# Antibody Fv design against a bacterial RCK N-terminal domain-containing protein

The target is a bacterial RCK N-terminal domain-containing protein, and the sequence used here may be a single domain of it. The site spans two helices and their neighbouring loops, a surface rich in arginine and lysine.

Target sequence: MGDANRNVEFARFIVRQFPRARTVLVVADGKGELSRKLANRGLRVRVIEARPRFSGRAHKHLDYRRGTFTRDTPITEDLVVAMHPDEATAEVILAARAQRKPFAVVPCCHKGDPAISGGVSNYEGWLRRLVSLWPPMQEGALHIQGRNRVLYRRSV

Starting Fv: VH: EVQLVESGGGLVQPGGSLRLSCAASGFTISDELIHWVRQAPGKGLEWVASINQRRDFESYADSVKGRFTISADTSKNTAYLQMNSLRAEDTAVYYCARIGFGGYGYDDPDIDLAYWGQGTLVTVSS VL: DIQMTQSPSSLSASVGDRVTITCRASQSIFFEVAWYQQKPGKAPKLLIYSFNIRPSGVPSRFSGSRSGTDFTLTISSLQPEDFATYYCQQDDEGITFGQGTKVEIK

Backbone model:
């Protein structure tokens, strides 16, 4: 399990680092916590989640849908983000690159994407592989325990 | 230094109008989520309205919807609360407030996560 | 609407006491609960945000915790400057405050 504050800290990061964004696509948001926190901070949010566990309350600026996100999924929003998206981590980066969209992702697990990982078996090596997908990439860290590194690009 | 200064309070008759101002310094007000919170004499805190102008976001408490309008003017770095059709129960000290950010901002790495003005008193009385 | 029911409404305590104040959310909410301290004639001051995070400059004797829909502010050793009214606040759905807890000197 991750830090209980991971979603609010990522929401704070997003709001601060992307001050001009009005719309955001959230990939793999499980119970909908990150998306609701973004909507409460004034963003219009669309969610694509392959395995919905939505337990959040409805919000008029939040559109939560079941779906599979791939690198070919259209990003109509100003920004695409993902918190610990498991196998979708590289797909978010590649979709953002292809469509020239700002993004932010907090990577978690490397073992769900062997084609991208190239046999990398540790977190730091996985981060280096992800950064290589669209350099130059900005890197930061959330104020949370565990896998807290953020990979992002504000300019495209 | 981040500061918020409210003004525009005063005595007004029921059915009247007032416009409160919240002048900001140390940050760009239109980039931030700004709140109005009121406190009736001897009572607790009650949220009134919120705005983030850059994101075209406004939100109101049910008790003030249709009567109050929140806005901001980037050129004056000031938020406003236009209060119409005032009632006795609107009597309160009105605060403006901003939520801070924990070290993710480019403005201030020494984090102060909430900023409140000192308030302005509105009295609605015949 | 989500109500925050705060208890107790007042309490008396001595310097050095451990003080616990509880807010119960009327429905399940995500972790966005804040705690504020307010002294007479002053604006509220943030003590805790995101249920358990203490801003820089807030003394370490203040802490927050959660169990289900119950959120707790604890002052581990009450100091003279801690006699004030305390409010909880949620912003998961709208913004609502608890009704306040007045902490008085015994």
């Amino acid at each position: 399990m991750g830090d209980a504050n991971r979603n609010v800290e990522f929401a704070r990061f997003i709001v601060r680092q992307f001050p001009r964004a009005r719309t955001v696509l959230v990939v793999a948001d499980g119970k909908g916590e990150l998306s609701r926190k973004l909507a409460n901070r004034g963003l219009r949010v669309r969610v694509i989640e392959a395995r919905p566990r939505f337990s959040g309350r409805a919000h008029k600026h939040l559109d939560y849908r079941r779906g599979t996100f791939t690198r070919d999924t259209p990003i109509t929003e100003d920004l695409v983000v993902a918190m610990h998206p498991d196998e979708a981590t590289a797909e978010v980066i590649l979709a953002a690159r292809a469509q020239r969209k700002p993004f932010a992702v907090v990577p978690c697990c490397h073992k769900g994407d062997p084609a991208i990982s190239g046999g990398v078996s540790n977190y730091e090596g996985w981060l280096r592989r992800l950064v290589s997908l669209w350099p130059p990439m900005q890197e930061g860290a959330l104020h949370i325990q565990g896998r807290n590194r953020v990979l992002y690009r504000r300019s495209v | 230094e981040v500061q918020l200064v409210e003004s525009g309070g005063g005595l007004v008759q029921p059915g009247g109008s007032l416009r409160l101002s919240c002048a900001a310094s140390g940050f760009t007000i239109s980039d931030e989520l700004i709140h109005w919170v009121r406190q009736a004499p001897g009572k607790g805190l009650e949220w009134v309205a919120s705005i983030n102008q850059r994101r075209d976001f406004e939100s109101y408490a049910d008790s003030v919807k249709g009567r109050f309008t929140i806005s901001a003017d980037t050129s004056k770095n000031t938020a406003y609360l236009q209060m119409n059709s005032l009632r006795a129960e609107d009597t309160a000290v009105y605060y403006c407030a901003r939520i801070g950010f924990g070290g993710y901002g480019y403005d201030d790495p020494d984090i102060d996560l909430a900023y409140w003005g000192q308030g302005t008193l509105v009295t609605v009385s015949s | 609407d989500i109500q925050m029911t705060q208890s107790p409404s007042s309490l008396s305590a001595s310097v050095g006491d451990r003080v616990t104040i509880t807010c119960r959310a009327s429905q399940s909410i995500f972790f966005e609960v804040a705690w504020y301290q307010q002294k007479p004639g002053k604006a509220p001051k943030l003590l805790i945000y995101s249920f358990n995070i203490r801003p820089s400059g807030v003394p370490s004797r203040f802490s927050g915790s959660r169990s289900g829909t119950d959120f707790t502010l604890t002052i581990s050793s009450l100091q003279p400057e801690d006699f004030a009214t305390y409010y909880c606040q949620q912003d998961d759905e709208g913004i609502t405050f608890g009704q306040g807890t007045k902490v008085e000197i015994k």

Binder residues are marked VH or VL, and all others belong to the target. Numbering is sequential along each chain and follows no antibody scheme. Every structure and binding outcome here is a computed prediction, untested by experiment. Each step is compared with the parent, the best design up to that point.

## 1. VH E32D and VL S50L/I53V

With VH E32D and VL S50L/I53V, the Fv is predicted to bind far more weakly, and the starting design remains the parent. In the parent, VH E32 forms a salt bridge with R16, VL S50 hydrogen-bonds to R12, and VL I53 rests against N5. The variant cannot be placed reliably on the target. A shorter acid may fall short of R16, and leucine lacks serine's hydroxyl, but neither effect is isolated.

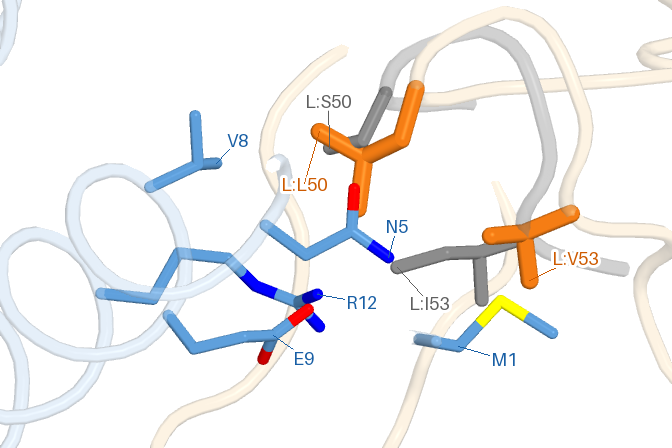
VL S50L/I53V near target N5, V8, E9 and R12, with old side chains gray, new ones orange and target residues blue. The close-ups each come from a single predicted structure, whose polar contacts are dashed; only those that persist from model to model count as bonds in the text.

## 2. VH F101Q/G102P and VL F30D

Predicted binding is much weaker with VH F101Q/G102P and VL F30D, so the parent stays. VH F101 in CDR-H3 lies against R12, V15 and R16, which glutamine only grazes, although the neighbouring proline now packs against R12. VL F30 in CDR-L1 covers K31, G32, E33, R36 and G56, whereas aspartate offers a salt bridge to K37. That charge pair probably cannot repay the lost aromatic packing.

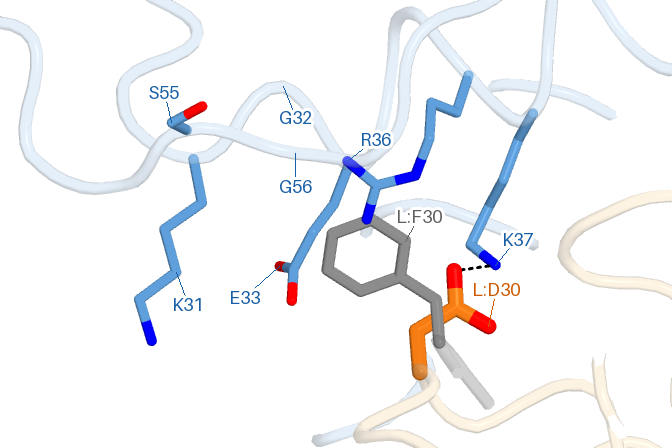
VL F30D with target K31, E33, R36, K37 and G56.

## 3. VL E32D/D92Y

VL E32D/D92Y is predicted to bind more tightly and becomes the parent. VL D32 keeps the salt bridge to K37, but gives up glutamate's contacts with V8 and R41 and sits near the like-charged E33. In CDR-L3, VL Y92 retains the backbone hydrogen bonds to R36 and N40, trades the R36 salt bridge for packing, and hydrogen-bonds to the R57 backbone. VH F101 also gains contact with V8. Better packing may outweigh the lost charge pairs, though the two substitutions cannot be credited separately.

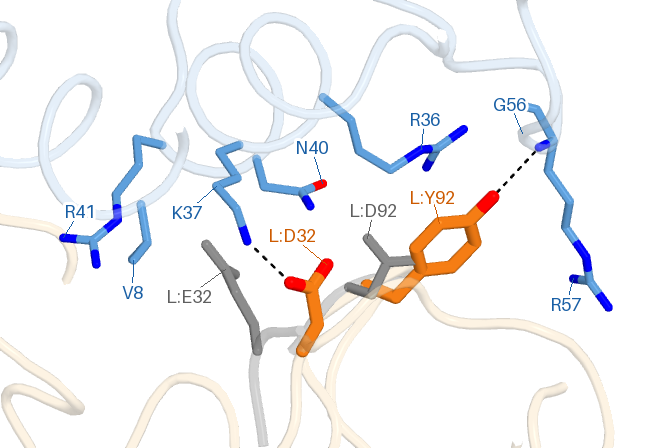
VL E32D/D92Y with target R36, K37, N40, R41 and R57.

## 4. VH G103D/Y106I and VL F30E

The combination of VH G103D/Y106I and VL F30E is expected to bind more weakly and is set aside. VH Y106 packs against F13 and Q17, while isoleucine meets G140 instead. VH D103 only brushes R16 and Q17, where glycine has no lasting contact. VL E30 gains a salt bridge to K37, but loses phenylalanine's packing on K31 and brings its charge close to E33. An acid seems poorly suited to this patch of mixed charge.

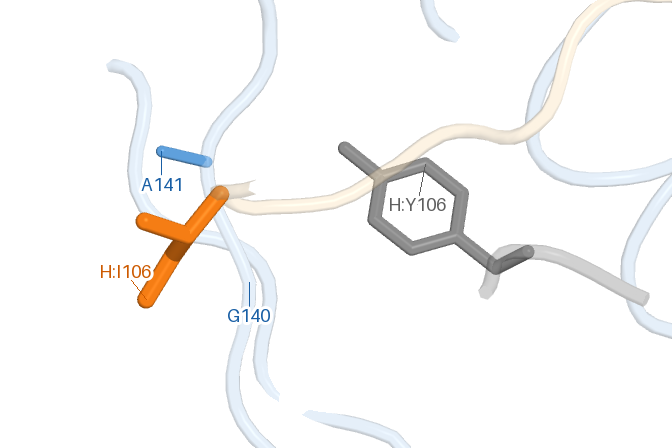
VH Y106I near target G140 and A141, with the old binder laid onto the new pose.

## 5. VL F51Q/Y92W

For VL F51Q/Y92W, predicted binding is far weaker, leaving the parent in place. VL F51 in CDR-L2 rests on A4, and glutamine makes no lasting contact. VL W92 keeps the backbone bonds to R36 and N40 and packs against E33 and R36, but lacks tyrosine's bond to the R57 backbone. VL S50 also loses a hydrogen bond to N5. A loosened hold on the target's N-terminal end may contribute.

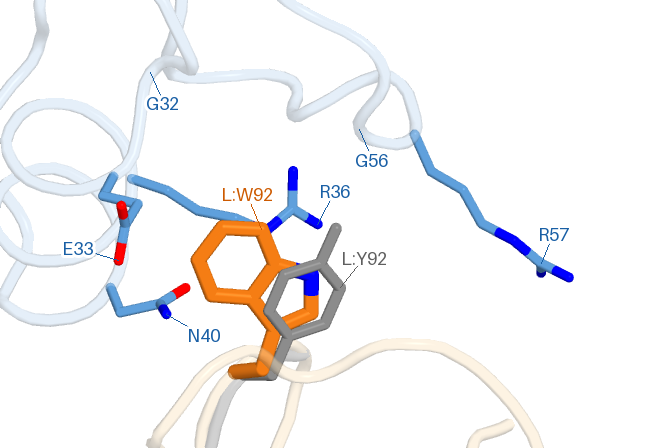
VL Y92W with target E33, R36, N40 and R57.

## 6. VH S30F/I99D and VL D91F

VH S30F/I99D with VL D91F is predicted to bind more tightly and is carried forward. VH I99 has no steady contact, whereas aspartate forms a salt bridge with R41. VL F91 preserves the backbone bond to N40, and VH position 30 stays clear of the target. CDR-H3 also gains backbone hydrogen bonds to R16, and VH Y106 bonds to the H143 backbone, while VL Y92 loses its bond to R57. Pairing R41 with an acid is a plausible, though unisolated, source of the gain.

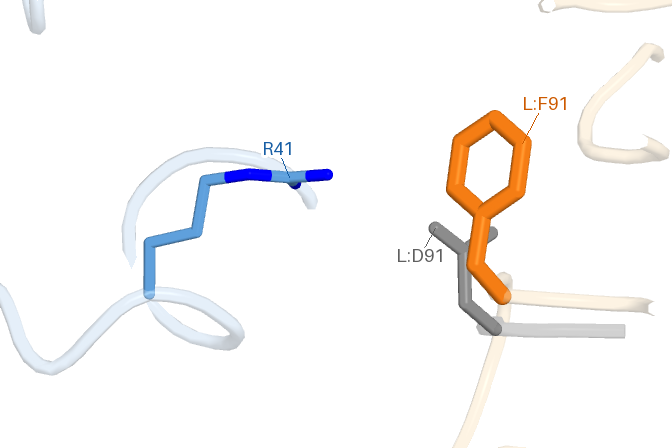
VL D91F with target R41.

## 7. VH R54G/F101Q

Modelled binding is weaker for VH R54G/F101Q, and the parent is retained. VH F101 spans V8, A11, R12, V15 and R41, while glutamine keeps only V15, and the loop loses backbone bonds to R16. In CDR-H2, glycine removes the positive charge of VH R54 from beside R20 and R22 while preserving the backbone bond to R22. VH D31 now pairs with R20. The lost ring looks the likelier cost.

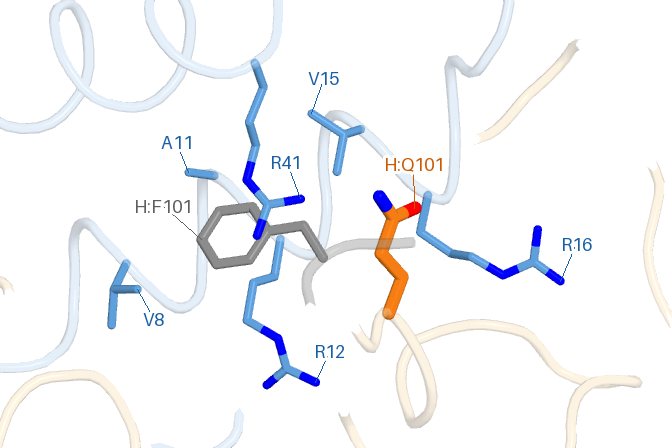
VH F101Q with target V8, A11, R12, V15, R16 and R41.

## 8. VH N52F/R54G/G100I

VH N52F/R54G/G100I is predicted to bind more tightly, making it the new parent. VH G54 again removes the like charge and keeps the R22 bond, and VH D31 packs against P19 and R20 and forms a salt bridge with R20. VH F52, like the asparagine before it, makes only glancing contact. VH I100 grazes R12 and R16, without glycine's backbone bond to R16. Relieved repulsion is a reasonable explanation, which would also point to VH F101Q as the liability in step 7.

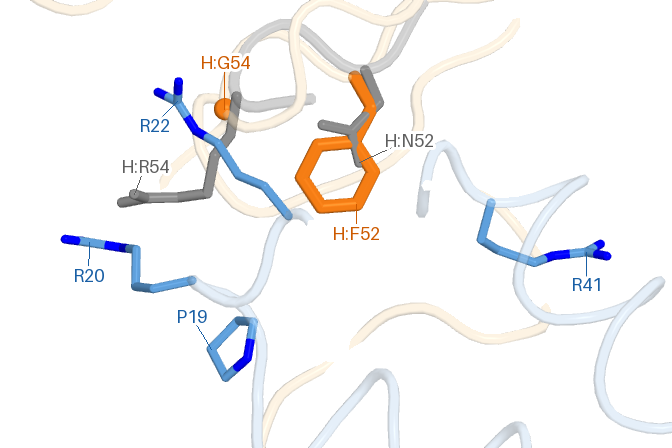
VH N52F/R54G with target P19, R20, R22 and R41.

## 9. VH G103N/Y106I/L113D

With VH G103N/Y106I/L113D, the Fv is expected to bind more weakly, so the parent stands. VH Y106 packs against E9, R12, F13, L142 and H143 and hydrogen-bonds to E9 and the H143 backbone. Isoleucine, with neither ring nor hydroxyl, reaches only Q17. The other two positions go from marginal contact to nothing steady. As in step 4, losing the tyrosine is a likely cause, although VH G103 changes both times.

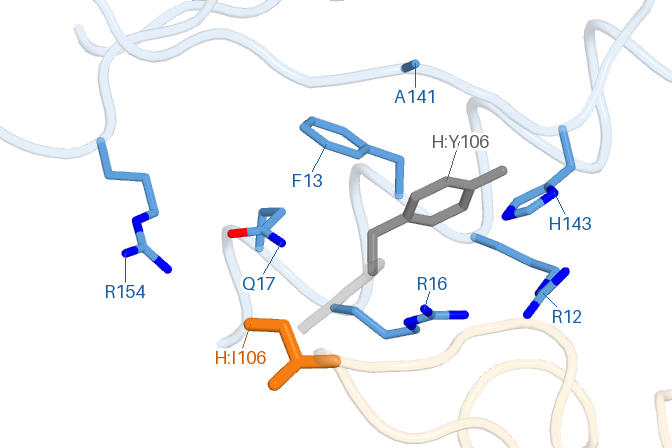
VH Y106I with target R12, F13, Q17 and H143.

## 10. VH F101E/G105S

VH F101E/G105S is predicted to bind much more weakly and is dropped. VH E101 still packs against R12 and R41, adding a salt bridge to R41 and a backbone bond to R16, but it loses V8 and A11. VH S105 lacks glycine's backbone bond to R16, and VH D31 loses its packing on P19 and R20. Even among arginines, position 101 appears to need nonpolar surface more than charge.

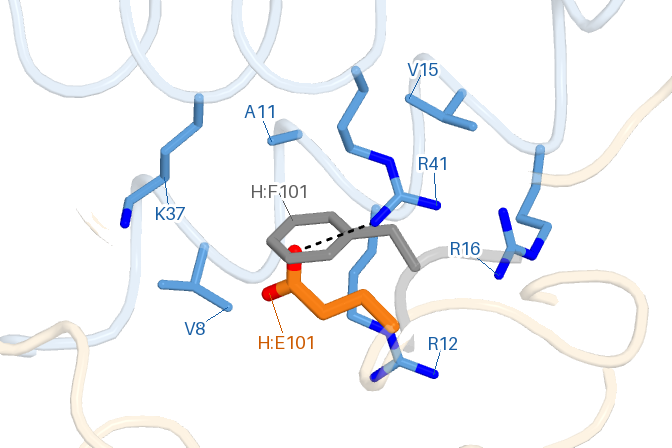
VH F101E with target V8, A11, R12, R16 and R41.

## 11. VH R55G/D99L

The prediction for VH R55G/D99L is far weaker binding, and the parent is unchanged. VH R55 hydrogen-bonds to the backbone of F18, A21 and R41 and lies against G42 and L43, while VH D99 pairs with R41. Neither replacement can form these side-chain bonds, and no dependable pose emerges. Unlike VH R54, this arginine has backbone partners, which probably explains its fit on a positive surface.

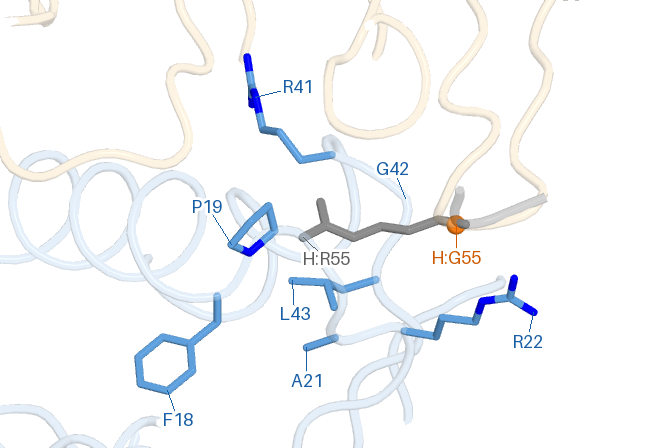
VH R55G near target F18, A21, R41, G42 and L43, with the variant laid onto the earlier design's pose.

## 12. VH Y104W and VL Y92E

VH Y104W with VL Y92E is predicted to bind about as tightly as the parent, which is kept. VH Y104, well engaged in the starting design, has no steady contact by this stage, and tryptophan only skims R16. VL E92, like tyrosine, packs against R36 and hydrogen-bonds to R36 and N40. Both positions seem tolerant here, the latter perhaps because it binds partly through its backbone.

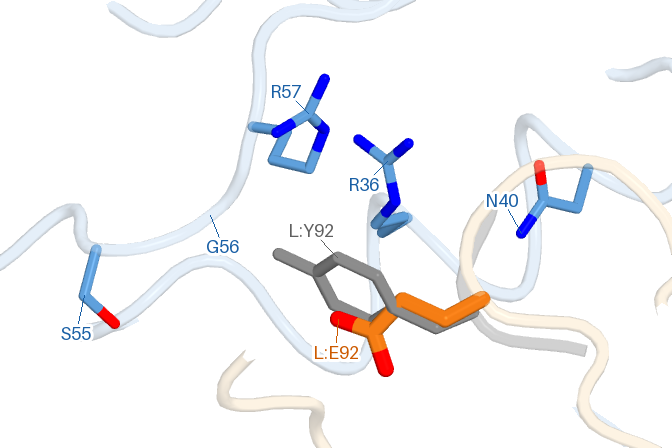
VL Y92E with target R36, N40 and R57.

## 13. VH F30P/F101P/G105R

Far weaker binding is computed for VH F30P/F101P/G105R, so it is not kept. VH P101 loses V8 and A11 and only brushes R12 and R41. VH R105 gives up the backbone bond to R16 and brings positive charge near it. VH F30 has only faint contact and proline nothing steady, but the adjacent VH D31 loses its hold on P19 and R20. The prolines may distort both loops.

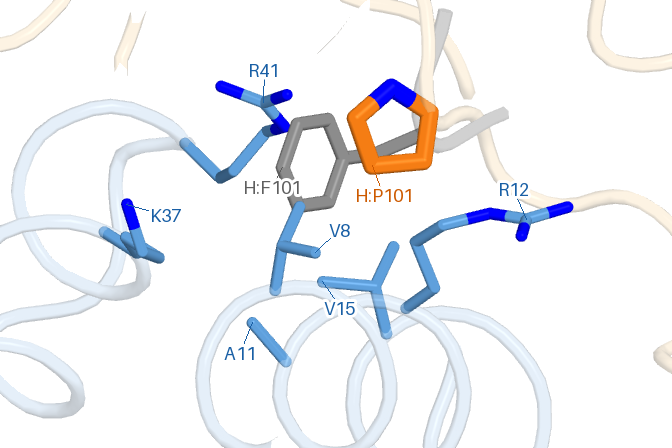
VH F101P with target V8, A11, R12 and R41.

## 14. VH D99N and VL F30W/S50D

The Fv carrying VH D99N and VL F30W/S50D is predicted to bind far more weakly, and the parent remains. Asparagine removes the charge that pairs with R41. Tryptophan enlarges a ring that sits against K31, E33 and S55, and aspartate replaces a serine that bonds to N5 and touches V8. Any of these could matter, and without a reliable pose the contacts cannot say which.

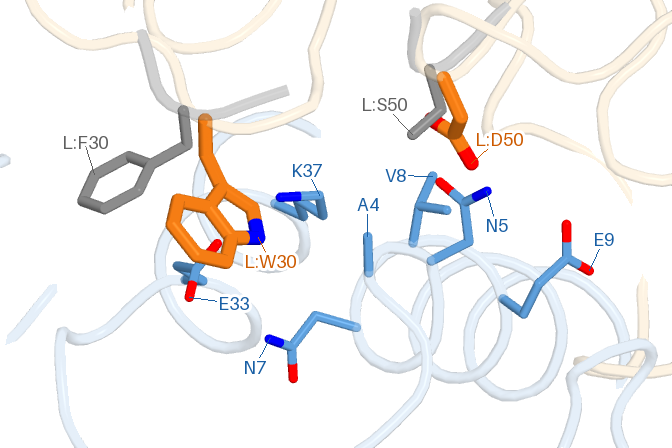
VL F30W/S50D near target N5, V8, E9, E33 and K37, with the variant laid onto the earlier design's pose.

## 15. VH F101Y/G105L and VL D32N

Predicted binding is again much weaker with VH F101Y/G105L and VL D32N, which are discarded. No trustworthy pose is found. Tyrosine adds a hydroxyl to the ring lying against V8 and A11, leucine may crowd the turn where glycine bonds to R16, and asparagine cannot form the salt bridge to K37. The result therefore says little about tyrosine alone.

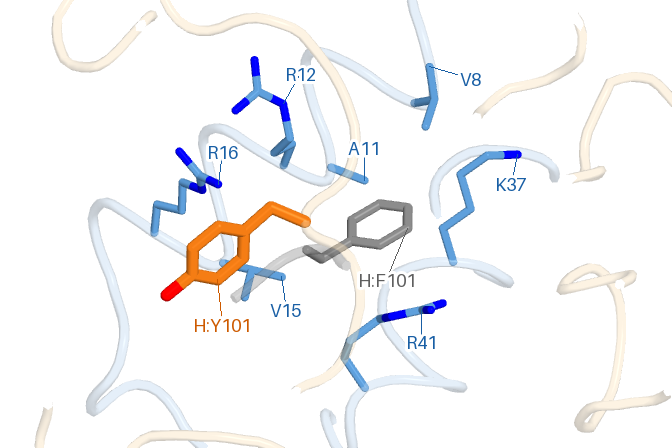
VH F101Y near target V8, A11, R12 and R41, with the variant laid onto the earlier design's pose.

## 16. VH L33W and VL F30Y

VH L33W with VL F30Y is expected to bind far more weakly, and the parent holds. VH W33 packs against R41, just as leucine does. VL Y30 keeps E33 and hydrogen-bonds to S55, but loses K31. These modest contact changes do not explain so large a drop.

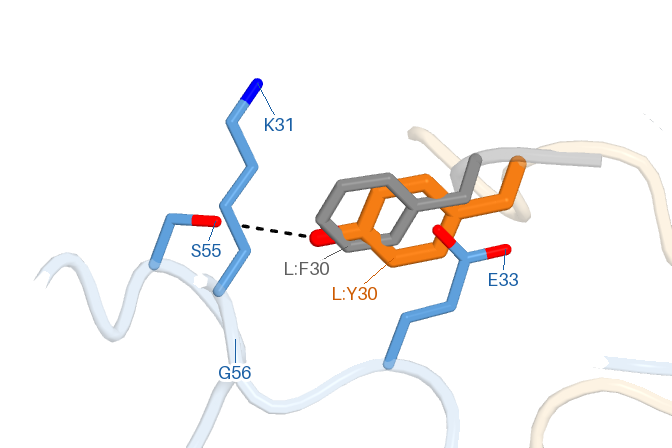
VL F30Y with target K31, E33, S55 and G56.

## The final design and what the target wants

The best design comes from step 8 and carries VH S30F/N52F/R54G/I99D/G100I and VL E32D/D91F/D92Y. It is predicted to bind far more tightly than the starting Fv, with a confidently modelled interface.

Final Fv: VH: EVQLVESGGGLVQPGGSLRLSCAASGFTIFDELIHWVRQAPGKGLEWVASIFQGRDFESYADSVKGRFTISADTSKNTAYLQMNSLRAEDTAVYYCARDIFGGYGYDDPDIDLAYWGQGTLVTVSS VL: DIQMTQSPSSLSASVGDRVTITCRASQSIFFDVAWYQQKPGKAPKLLIYSFNIRPSGVPSRFSGSRSGTDFTLTISSLQPEDFATYYCQQFYEGITFGQGTKVEIK

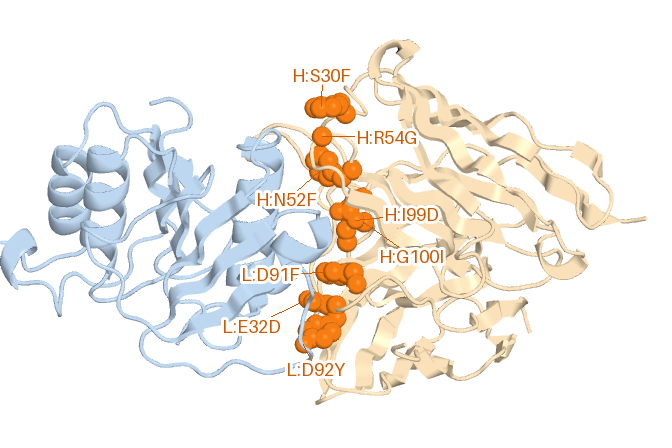
The final complex, with the target pale blue, the binder pale orange and side chains that differ from the start as orange spheres.

Because every step combines substitutions, preferences at single positions are inferences. The predictions favor acids placed against specific basic residues: VH D31 with R20, VH D56 with R22, VH D99 with R41, VH D110 with R12, and VL D32 with K37. They also favor aromatic packing, with VH F101 over V8, A11 and R12, VH Y106 between E9, F13 and H143, VL F30 against K31 and E33, and VL F51 on A4.

Hydrogen bonds complete the modelled interface. They favor arginine at VH 55 for the target's backbone, a small serine at VL 50 beside N5, and glycines at VH 102 and 105 bonding to R16. VH 104 and VL 92 appear to allow more variety.

The predictions argue against positive charge at VH 54 beside R20 and R22, against neutralizing VH D99 or VL D32, and against adding a side chain at VH 105. They also discourage trading a well-packed ring for an acid, even where this basic target offers a salt bridge in return.